# A helical minibinder against a bacterial nucleotidyl transferase domain

An arginine projected from a helix of the target, a bacterial polymerase nucleotidyl transferase domain-containing protein, and met the binder in two ways: its charged tip paired with aspartates, while aromatic rings lay against the residue. The binder was an 82-residue miniprotein with two helices.

Target sequence: MLGPILHGSYPHMSKIAPDLSVAHWLNVMINRIVERFQPLKIILFGSYARGEATADSDIDLLVVMPTVTSKRRKAVEIGQVLADLPVSKDIVVTTPEDIEVYGQLVGTILRPALRDGKILYERTAS

Starting binder: SEDEEDFRLLQELLRKEFETSLRVLIEDIEYLLAMLREVPPGSEEGREIIREIIRLTIRFIRKEYERTIKMLIMFFFYDIYR

Here is the predicted structure of the unmutated complex.
């Protein structure tokens, strides 16, 4: 007989079950980003950080890099390293300078990410 | 130019993400079809499996459309968006 999927249109298939799937894929993403790009910090923001996520929600990550020539290009490069992962994700790159200048500006993605976000990784000071 | 190379990298990213999502959808549908063969014809269980296949397919189409639009908007308006 069929398993949990058929009992009342069970929404928790392993791939689409938000709680199990999200924690696993977050760990995979964090480890890959840290290993390959060595960011200062990774902040989860958006609906997952606010506890409002659904199965259709993106995992929103703010990646704080020391310096970059192009934030747009870096965001695409990070996305390419994660593109084989079976989750919806959204990568935004920033720097300490951008946070200092724009972090409080209403209308930017930085302000809500810094206000409501959860730090998932932070490089230790040395 | 840098813009042309960056757009090429974005196209490559979109292609790879689409291929990943499509592979997952196909695997899920194949699993559900295997389950469908194991239930009585015309059963409520069978109808729920068919509904799930339809739901997953519609969700896939909507998510791919939304991802593509979102990435294009962020790519072309990255500095303003922030």
């Amino acid at each position: 007989m069929l398993g949990p999927i058929l009992h009342g249109s069970y929404p928790h298939m392993s791939k689409i079950a938000p709680d199990l799937s999200v924690a696993h894929w977050l760990n995979v993403m964090i480890n890959r980003i840290v290993e390959r790009f060595q960011p200062l910090k990774i902040i989860l923001f958006g609906s997952y950080a606010r506890g409002e996520a659904t199965a259709d929600s993106d995992i929103d990550l703010l990646v704080v890099m020391p310096t970059v020539t192009s934030k747009r290009r870096k965001a695409v490069e990070i996305g390419q390293v994660l593109a084989d992962l079976p989750v919806s994700k959204d990568i935004v790159v920033t720097t300490p300078e951008d946070i200092e200048v724009y972090g409080q500006l209403v209308g930017t993605i930085l302000r809500p990410a810094l206000r409501d976000g959860k730090i998932l990784y932070e490089r230790t000071a040395s | 130019s840098e813009d042309e190379e960056d757009f090429r990298l974005l196209q490559e990213l979109l292609r790879k993400e689409f291929e990943t999502s499509l592979r997952v959808l196909i695997e899920d549908i194949e699993y559900l079809l295997a389950m469908l063969r194991e239930v009585p014809p015309g059963s409520e269980e069978g109808r729920e499996i068919i509904r799930e296949i339809i739901r997953l397919t519609i969700r896939f189409i909507r998510k791919e459309y939304e991802r593509t639009i979102k990435m294009l908007i962020m790519f072309f308006f990255y500095d303003i968006y922030r």

That arginine, Arg72, belonged to a target helix that also presented Arg73, Val76, Gln80 and Ala83 to the binder's first helix. The binder's second helix crossed an acidic patch made of target Asp56, Asp58 and Asp90. All structures and binding effects described here were computed, and however reasonable they seem, they are not measurements. Each mutant was compared with the parent sequence, meaning the best design up to that point.

## The rim of the interface

The first mutant combined L32Y with F75H and was predicted to weaken binding. Binder Phe75, on the second helix, had rested against target Arg72 and Val76. Histidine kept the backbone hydrogen bond to Arg72 but lost the packing, as might be expected of a smaller, more polar ring. On the first helix, Tyr32 reached target Tyr10, where leucine had made no lasting contact. The loss at position 75 may have outweighed this gain, although the substitutions were not tested separately.

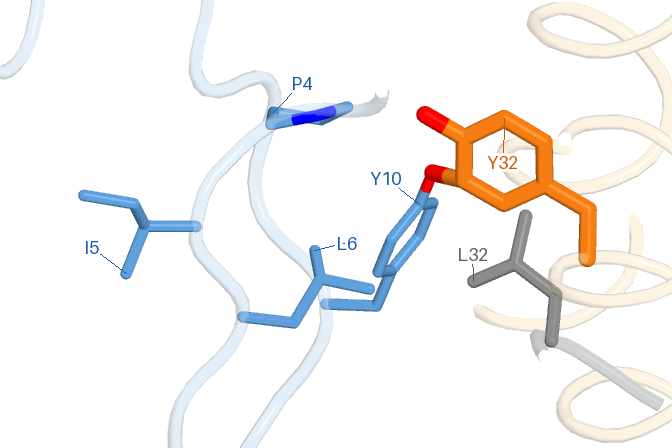
Binder substitution L32Y is shown near target Leu6 and Tyr10, with the old side chain in gray, the new one in orange and target residues in blue. Throughout, dashed lines are the polar contacts of just the one model drawn; the text goes by what most predictions agree on, which may be fewer bonds.

M35R and R82Q together were predicted to strengthen binding. The binder's terminal Arg82 had lain against target Lys71, placing like charges close together, and neutral glutamine withdrew from that contact. On the first helix, Arg35 gave up the packing of methionine on target Leu6. Elsewhere, binder Asp28 gained a hydrogen bond to target Ser14, while binder Glu17 lost its salt bridge to target Lys89. Relief of charge repulsion was a plausible explanation, but neither substitution could be credited alone. Both entered the parent sequence.

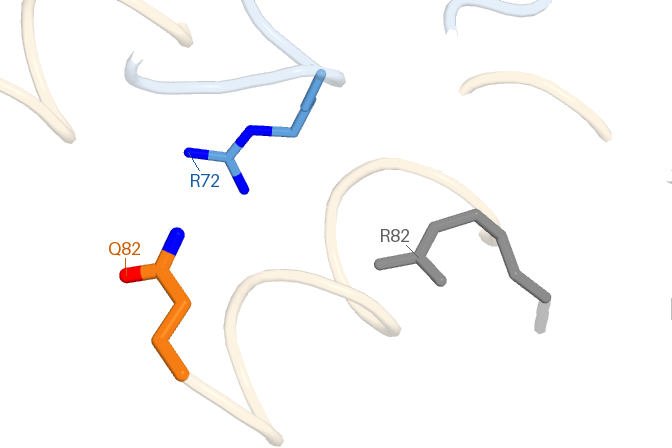
R82Q is shown near target Arg72, with the old binder laid onto the new pose.

## Along the first helix

The pair L9I and Y31F was predicted to weaken binding greatly. Binder Leu9 had leaned on target Arg73, whereas isoleucine met Val76 and Gln80 instead, keeping the backbone hydrogen bond to Gln80. Binder residue 31 touched target Ile16 with or without its hydroxyl, but the nearby bond from binder Asp28 to target Ser14 disappeared. Isoleucine branches close to the backbone and suits a helix less well than leucine, which may have contributed. These modest changes did not fully explain so large an effect.

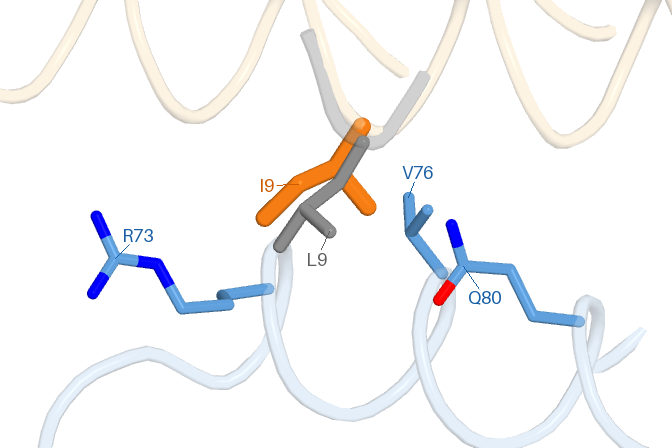
L9I is shown with target Arg73, Val76 and Gln80.

Weaker binding was predicted for the mutant carrying R23W and D28S. Binder Asp28 had hydrogen-bonded to target Ser14 and fitted against Ser14 and Ile16, while the shorter serine only grazed target His12. Binder Arg23 had scarcely reached target Asp84, and tryptophan settled on target Leu6 instead. The binder also shifted as a whole. Loss of the aspartate's hold on the target loop was a reasonable suspect, though the bulky tryptophan could also have caused the movement.

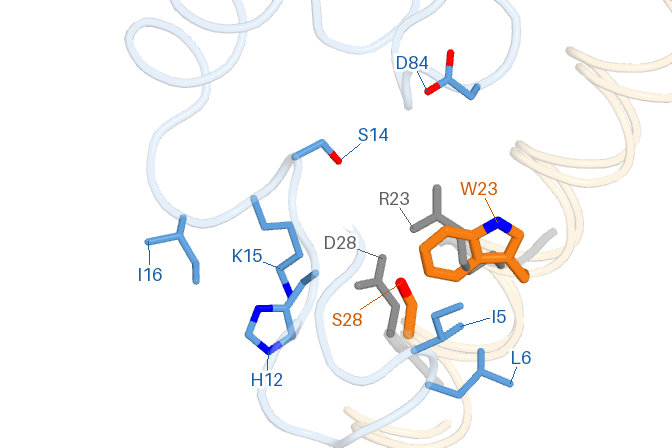
D28S and R23W are shown with target Leu6, His12, Ser14, Ile16 and Asp84.

Introducing D6S with E12I was predicted to weaken binding. Binder Asp6 had formed salt bridges with target Arg72 and Arg73, and serine offered only a hydrogen bond to Arg73. Binder residue 12 remained at the fringe of target Gln80 as either glutamate or isoleucine. The likelier cause was therefore the removal of a negative charge from beside the adjacent arginines.

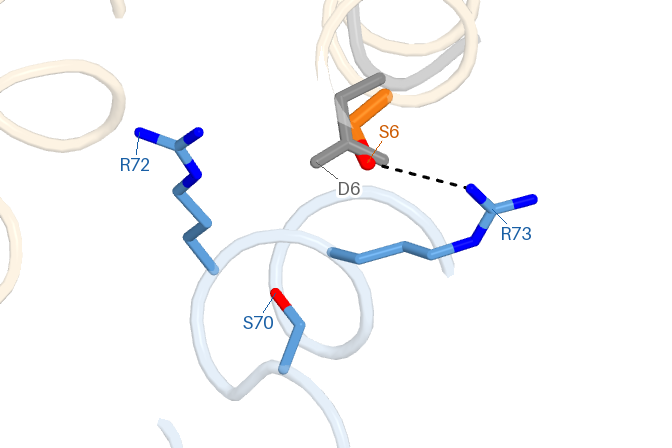
D6S is shown beside target Ser70, Arg72 and Arg73.

The single substitution V24R was predicted to weaken binding. Binder Val24 had nestled against Met13 and Ser14 in a target loop. Arginine left those partners, forming a salt bridge with target Asp19 and lying against Pro86. The new ion pair apparently did not repay the lost fit, perhaps because a long, charged side chain must give up both water and mobility to form it.

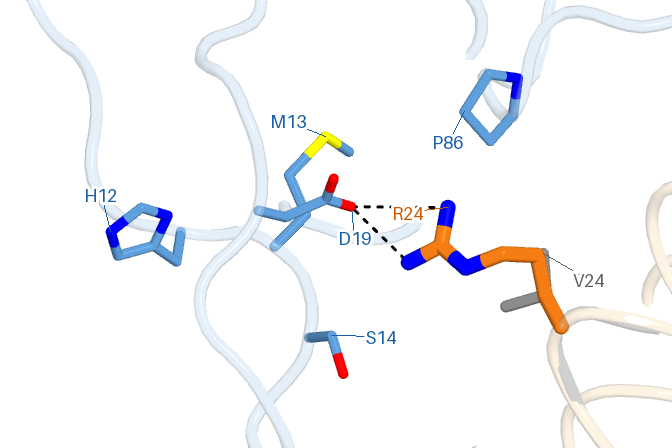
V24R is shown among target Met13, Ser14, Asp19 and Pro86.

## The acidic patch and the neighboring loop

K70L, on the second helix, was predicted to weaken binding sharply. Binder Lys70 had bridged target Asp58 and Asp90, while leucine, with no charge to offer these carboxylates, found no stable partner. The binder moved on the target, and its distant Asp28 lost the hydrogen bond to target Ser14. Because this substitution stood alone, it gave good reason to think that the lysine helped to position the entire binder.

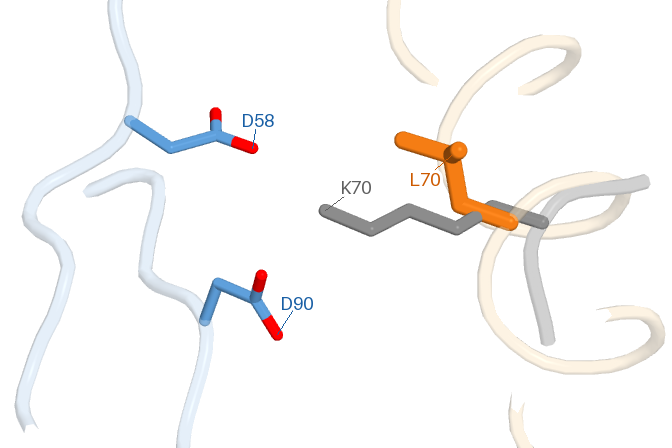
K70L is shown opposite target Asp58 and Asp90.

With T20M, predicted binding became much weaker. Binder Thr20, midway along the first helix, had hydrogen-bonded to the backbone of target Ala83 and touched Asp84. Methionine preserved the Asp84 contact and extended to target Pro86, but had no hydroxyl for the bond. Extra nonpolar surface seemed a poor replacement for a short polar link to the target's main chain.

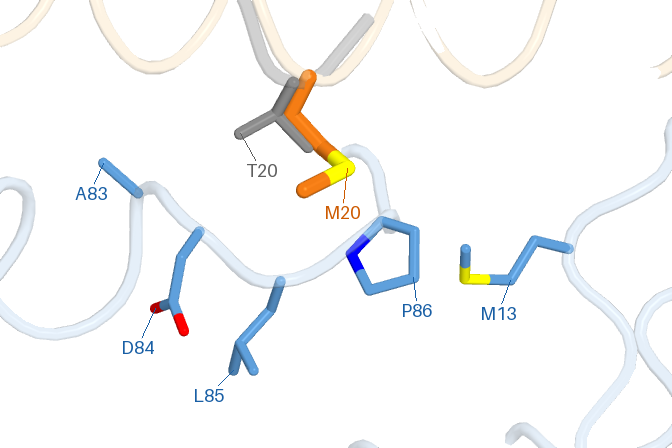
T20M is shown with target Ala83, Asp84 and Pro86.

The first-helix substitutions E12D and E17L left predicted binding about the same. Binder residue 12 still only brushed target Gln80, and Leu17 lay against target Ala83 as glutamate had. A salt bridge from binder Lys63 to target Asp58 was lost without evident net cost. Neither glutamate appeared essential, and the parent sequence was retained.

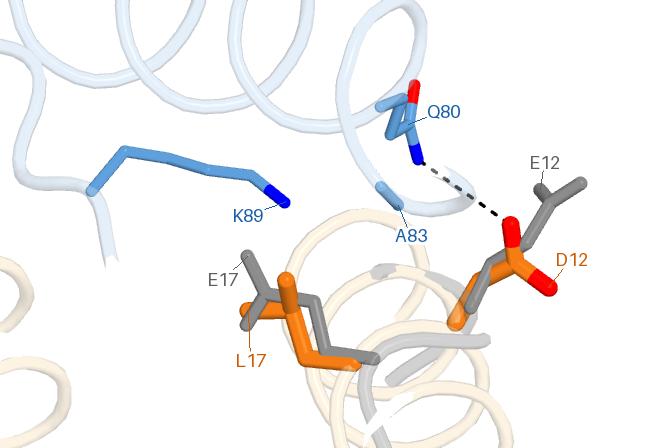
E17L and E12D are shown with target Gln80, Ala83 and Lys89.

## The binder's termini and the target's helices

Y81L combined with Q82V was predicted to strengthen binding. In the parent sequence, neither of these C-terminal residues had a persistent contact. Leu81 now formed a main-chain hydrogen bond with the backbone of target Ile109, and Val82 rested on target Val92. Nearby, binder Met74 gained packing on target Ile109, as did binder Tyr78 on target Ala75. The aliphatic pair probably let the end of the helix settle onto this nonpolar surface. Both substitutions were carried forward, their separate shares unknown.

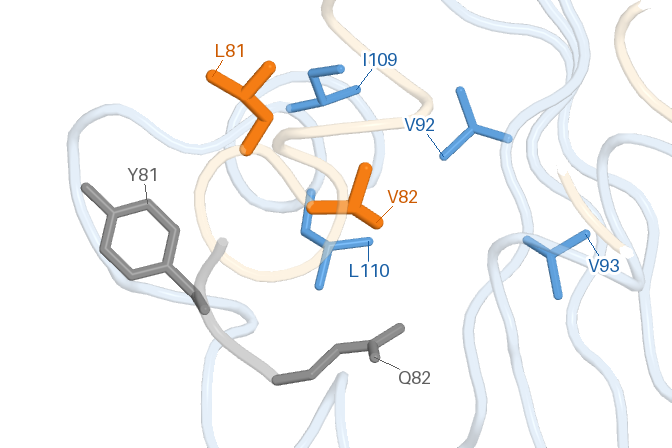
Q82V and Y81L are shown with target Val92, Val93, Ile109 and Leu110, the old binder being laid onto the new pose.

On its own, L10F was predicted to strengthen binding. Binder Leu10, early in the first helix, had hardly reached target Val76, whereas the larger phenylalanine packed against it, presumably filling a hydrophobic gap. Binder Glu2 also gained a salt bridge to target Arg73, and binder Asp28 and Leu56 engaged target Lys15, although binder Arg62 parted from target Asp56. Phe10 joined the parent sequence.

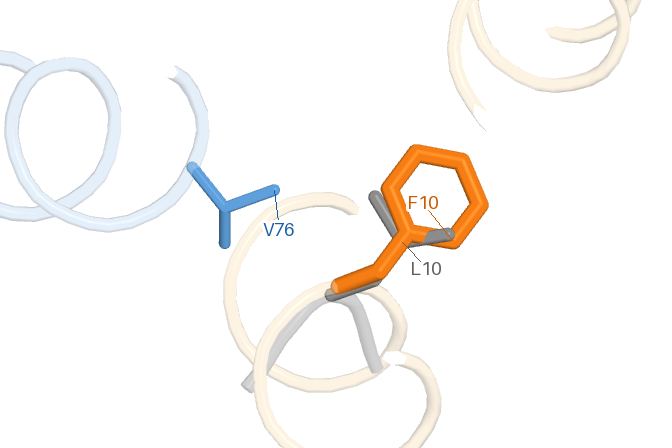
L10F is shown next to target Val76.

For the mutant bearing L9S and K16W, the prediction was weaker binding. Binder Ser9 retained the backbone hydrogen bond to target Gln80 but no longer lay against Arg73. Binder Trp16 touched target Ala83, just as lysine had, while farther along the helix Ser21 and Val24 lost their packing on the target loop around Met13. Both replacements of Leu9 had thus removed its Arg73 contact and fared poorly. This suggested a preference for leucine, though each came with a second substitution.

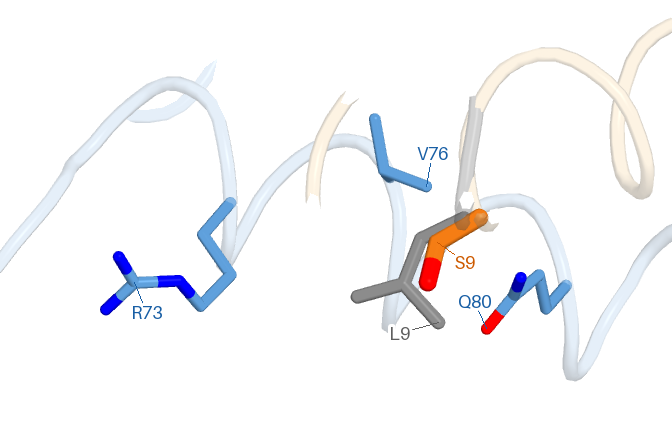
L9S is shown with target Arg73, Val76 and Gln80.

E2Q with K16R made little difference to predicted binding. Binder Gln2 lost the salt bridge to target Arg73, but binder Glu5 formed one in its place. Binder Arg16 stayed against target Ala83 and added a hydrogen bond to the backbone of Gln80. The acidic residues near the binder's N terminus may have been able to stand in for one another. Neither substitution was kept.

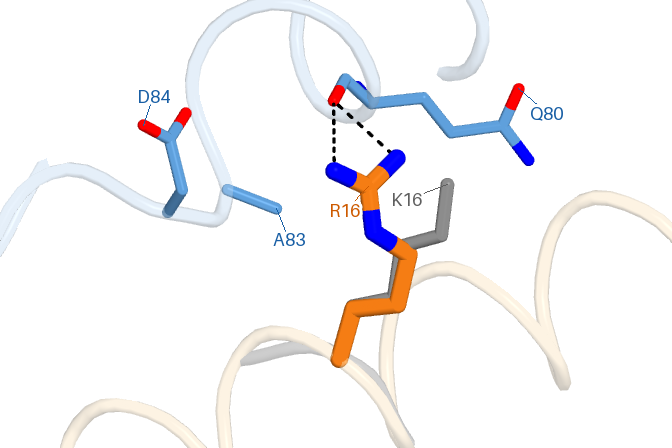
K16R is shown near target Gln80, Ala83 and Asp84.

Predicted binding was essentially unchanged by E2D and L81M. The shorter Asp2 of the binder fell almost out of reach of target Arg73, again suggesting that this salt bridge was dispensable. Binder Met81 preserved the hydrogen bond with target Ile109, as was reasonable for a bond made entirely by main-chain atoms. The parent sequence kept Glu2 and Leu81.

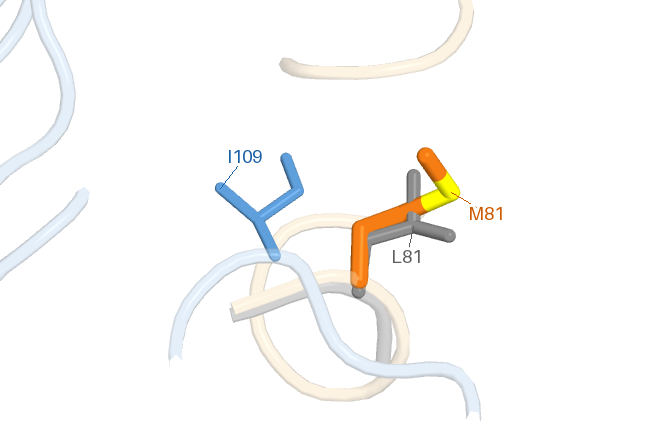
L81M is shown beside target Ile109.

## Side chains facing the target's backbone

T20Y was predicted to weaken binding. Tyrosine lay against target Ala83 and Asp84 but did not reproduce threonine's hydrogen bond to the Ala83 backbone, probably because its hydroxyl sat too far from the helix. Binder Ser21 also lost contact with target Met13, and binder Leu56 with target Lys15 and Ile16. The penalty was milder than that of methionine in the earlier parent sequence, but both larger residues sacrificed the same bond.

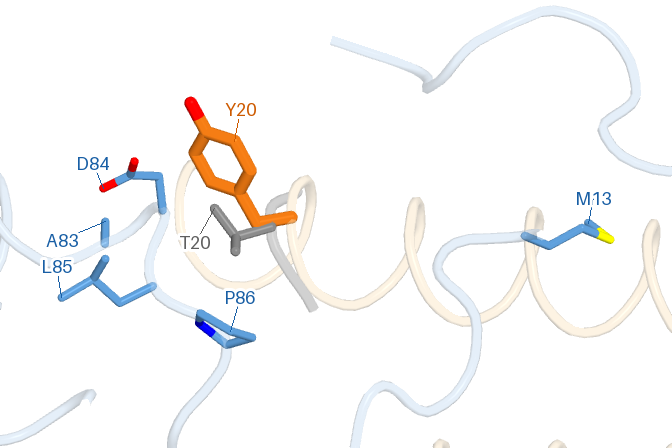
T20Y is shown with target Met13, Ala83 and Asp84.

Together, R67Q and Y78W on the second helix were predicted to weaken binding severely. Binder Arg67 had paired with target Asp58 and Asp90 and hydrogen-bonded to the backbone of Lys89, whereas glutamine managed only a hydrogen bond to Asp90. Binder Trp78 kept tyrosine's packing on target Lys71, Arg72 and Ala75 and added Val92, but lost the hydrogen bond to the Val93 backbone. The missing charge recalled K70L, although either substitution, or both, could have been responsible.

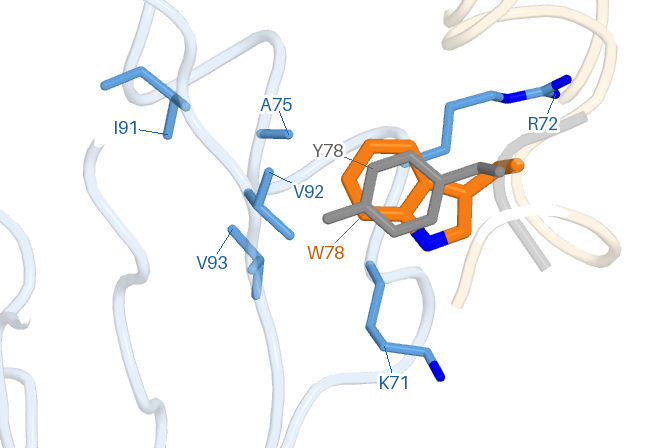
Y78W is shown among target Lys71, Arg72, Ala75, Val92 and Val93.

## The interface as a whole

The best design carried L10F, M35R, Y81L and R82V, the last by way of glutamine. It was predicted to bind far more strongly than the starting binder, and its interface was modelled with confidence.

Final binder: SEDEEDFRLFQELLRKEFETSLRVLIEDIEYLLARLREVPPGSEEGREIIREIIRLTIRFIRKEYERTIKMLIMFFFYDILV

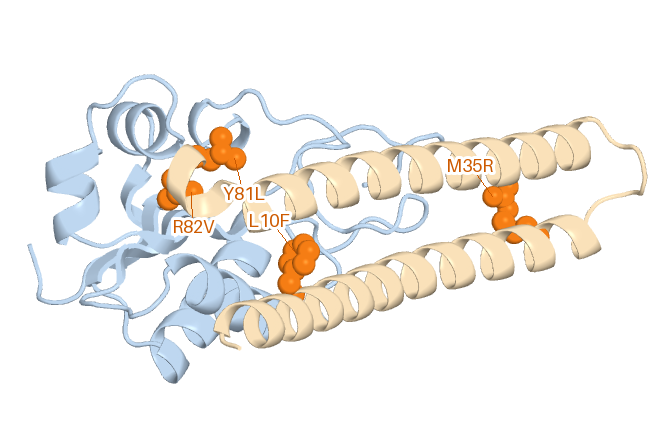
The whole final complex is shown with the target in pale blue, the binder in pale orange and the side chains that differ from the start as orange spheres.

The predictions favored a binder that matched both charged regions of the target. Positive side chains belonged opposite target Asp58 and Asp90, most clearly binder Lys70 and probably Arg67, while an acidic residue at binder position 6 appeared to suit target Arg72 and Arg73. Threonine was preferred at binder position 20, where it bonded to the target backbone. Paired substitutions gave more tentative support to the hydrogen bonds of binder Asp28 and Tyr78.

Among nonpolar contacts, the predictions favored binder Phe10 against target Val76 and a compact Val24 against target Met13. They probably also favored binder Leu9 and Phe75 along the target helix, and nonpolar residues at positions 81 and 82 near target Ile109 and Val92. Binder positions 2, 12, 16 and 17 tolerated some variation. The changes to avoid were bulky residues at position 20, arginine at position 24, loss of charge opposite the acidic patch and, less certainly, a positive side chain beside target Lys71.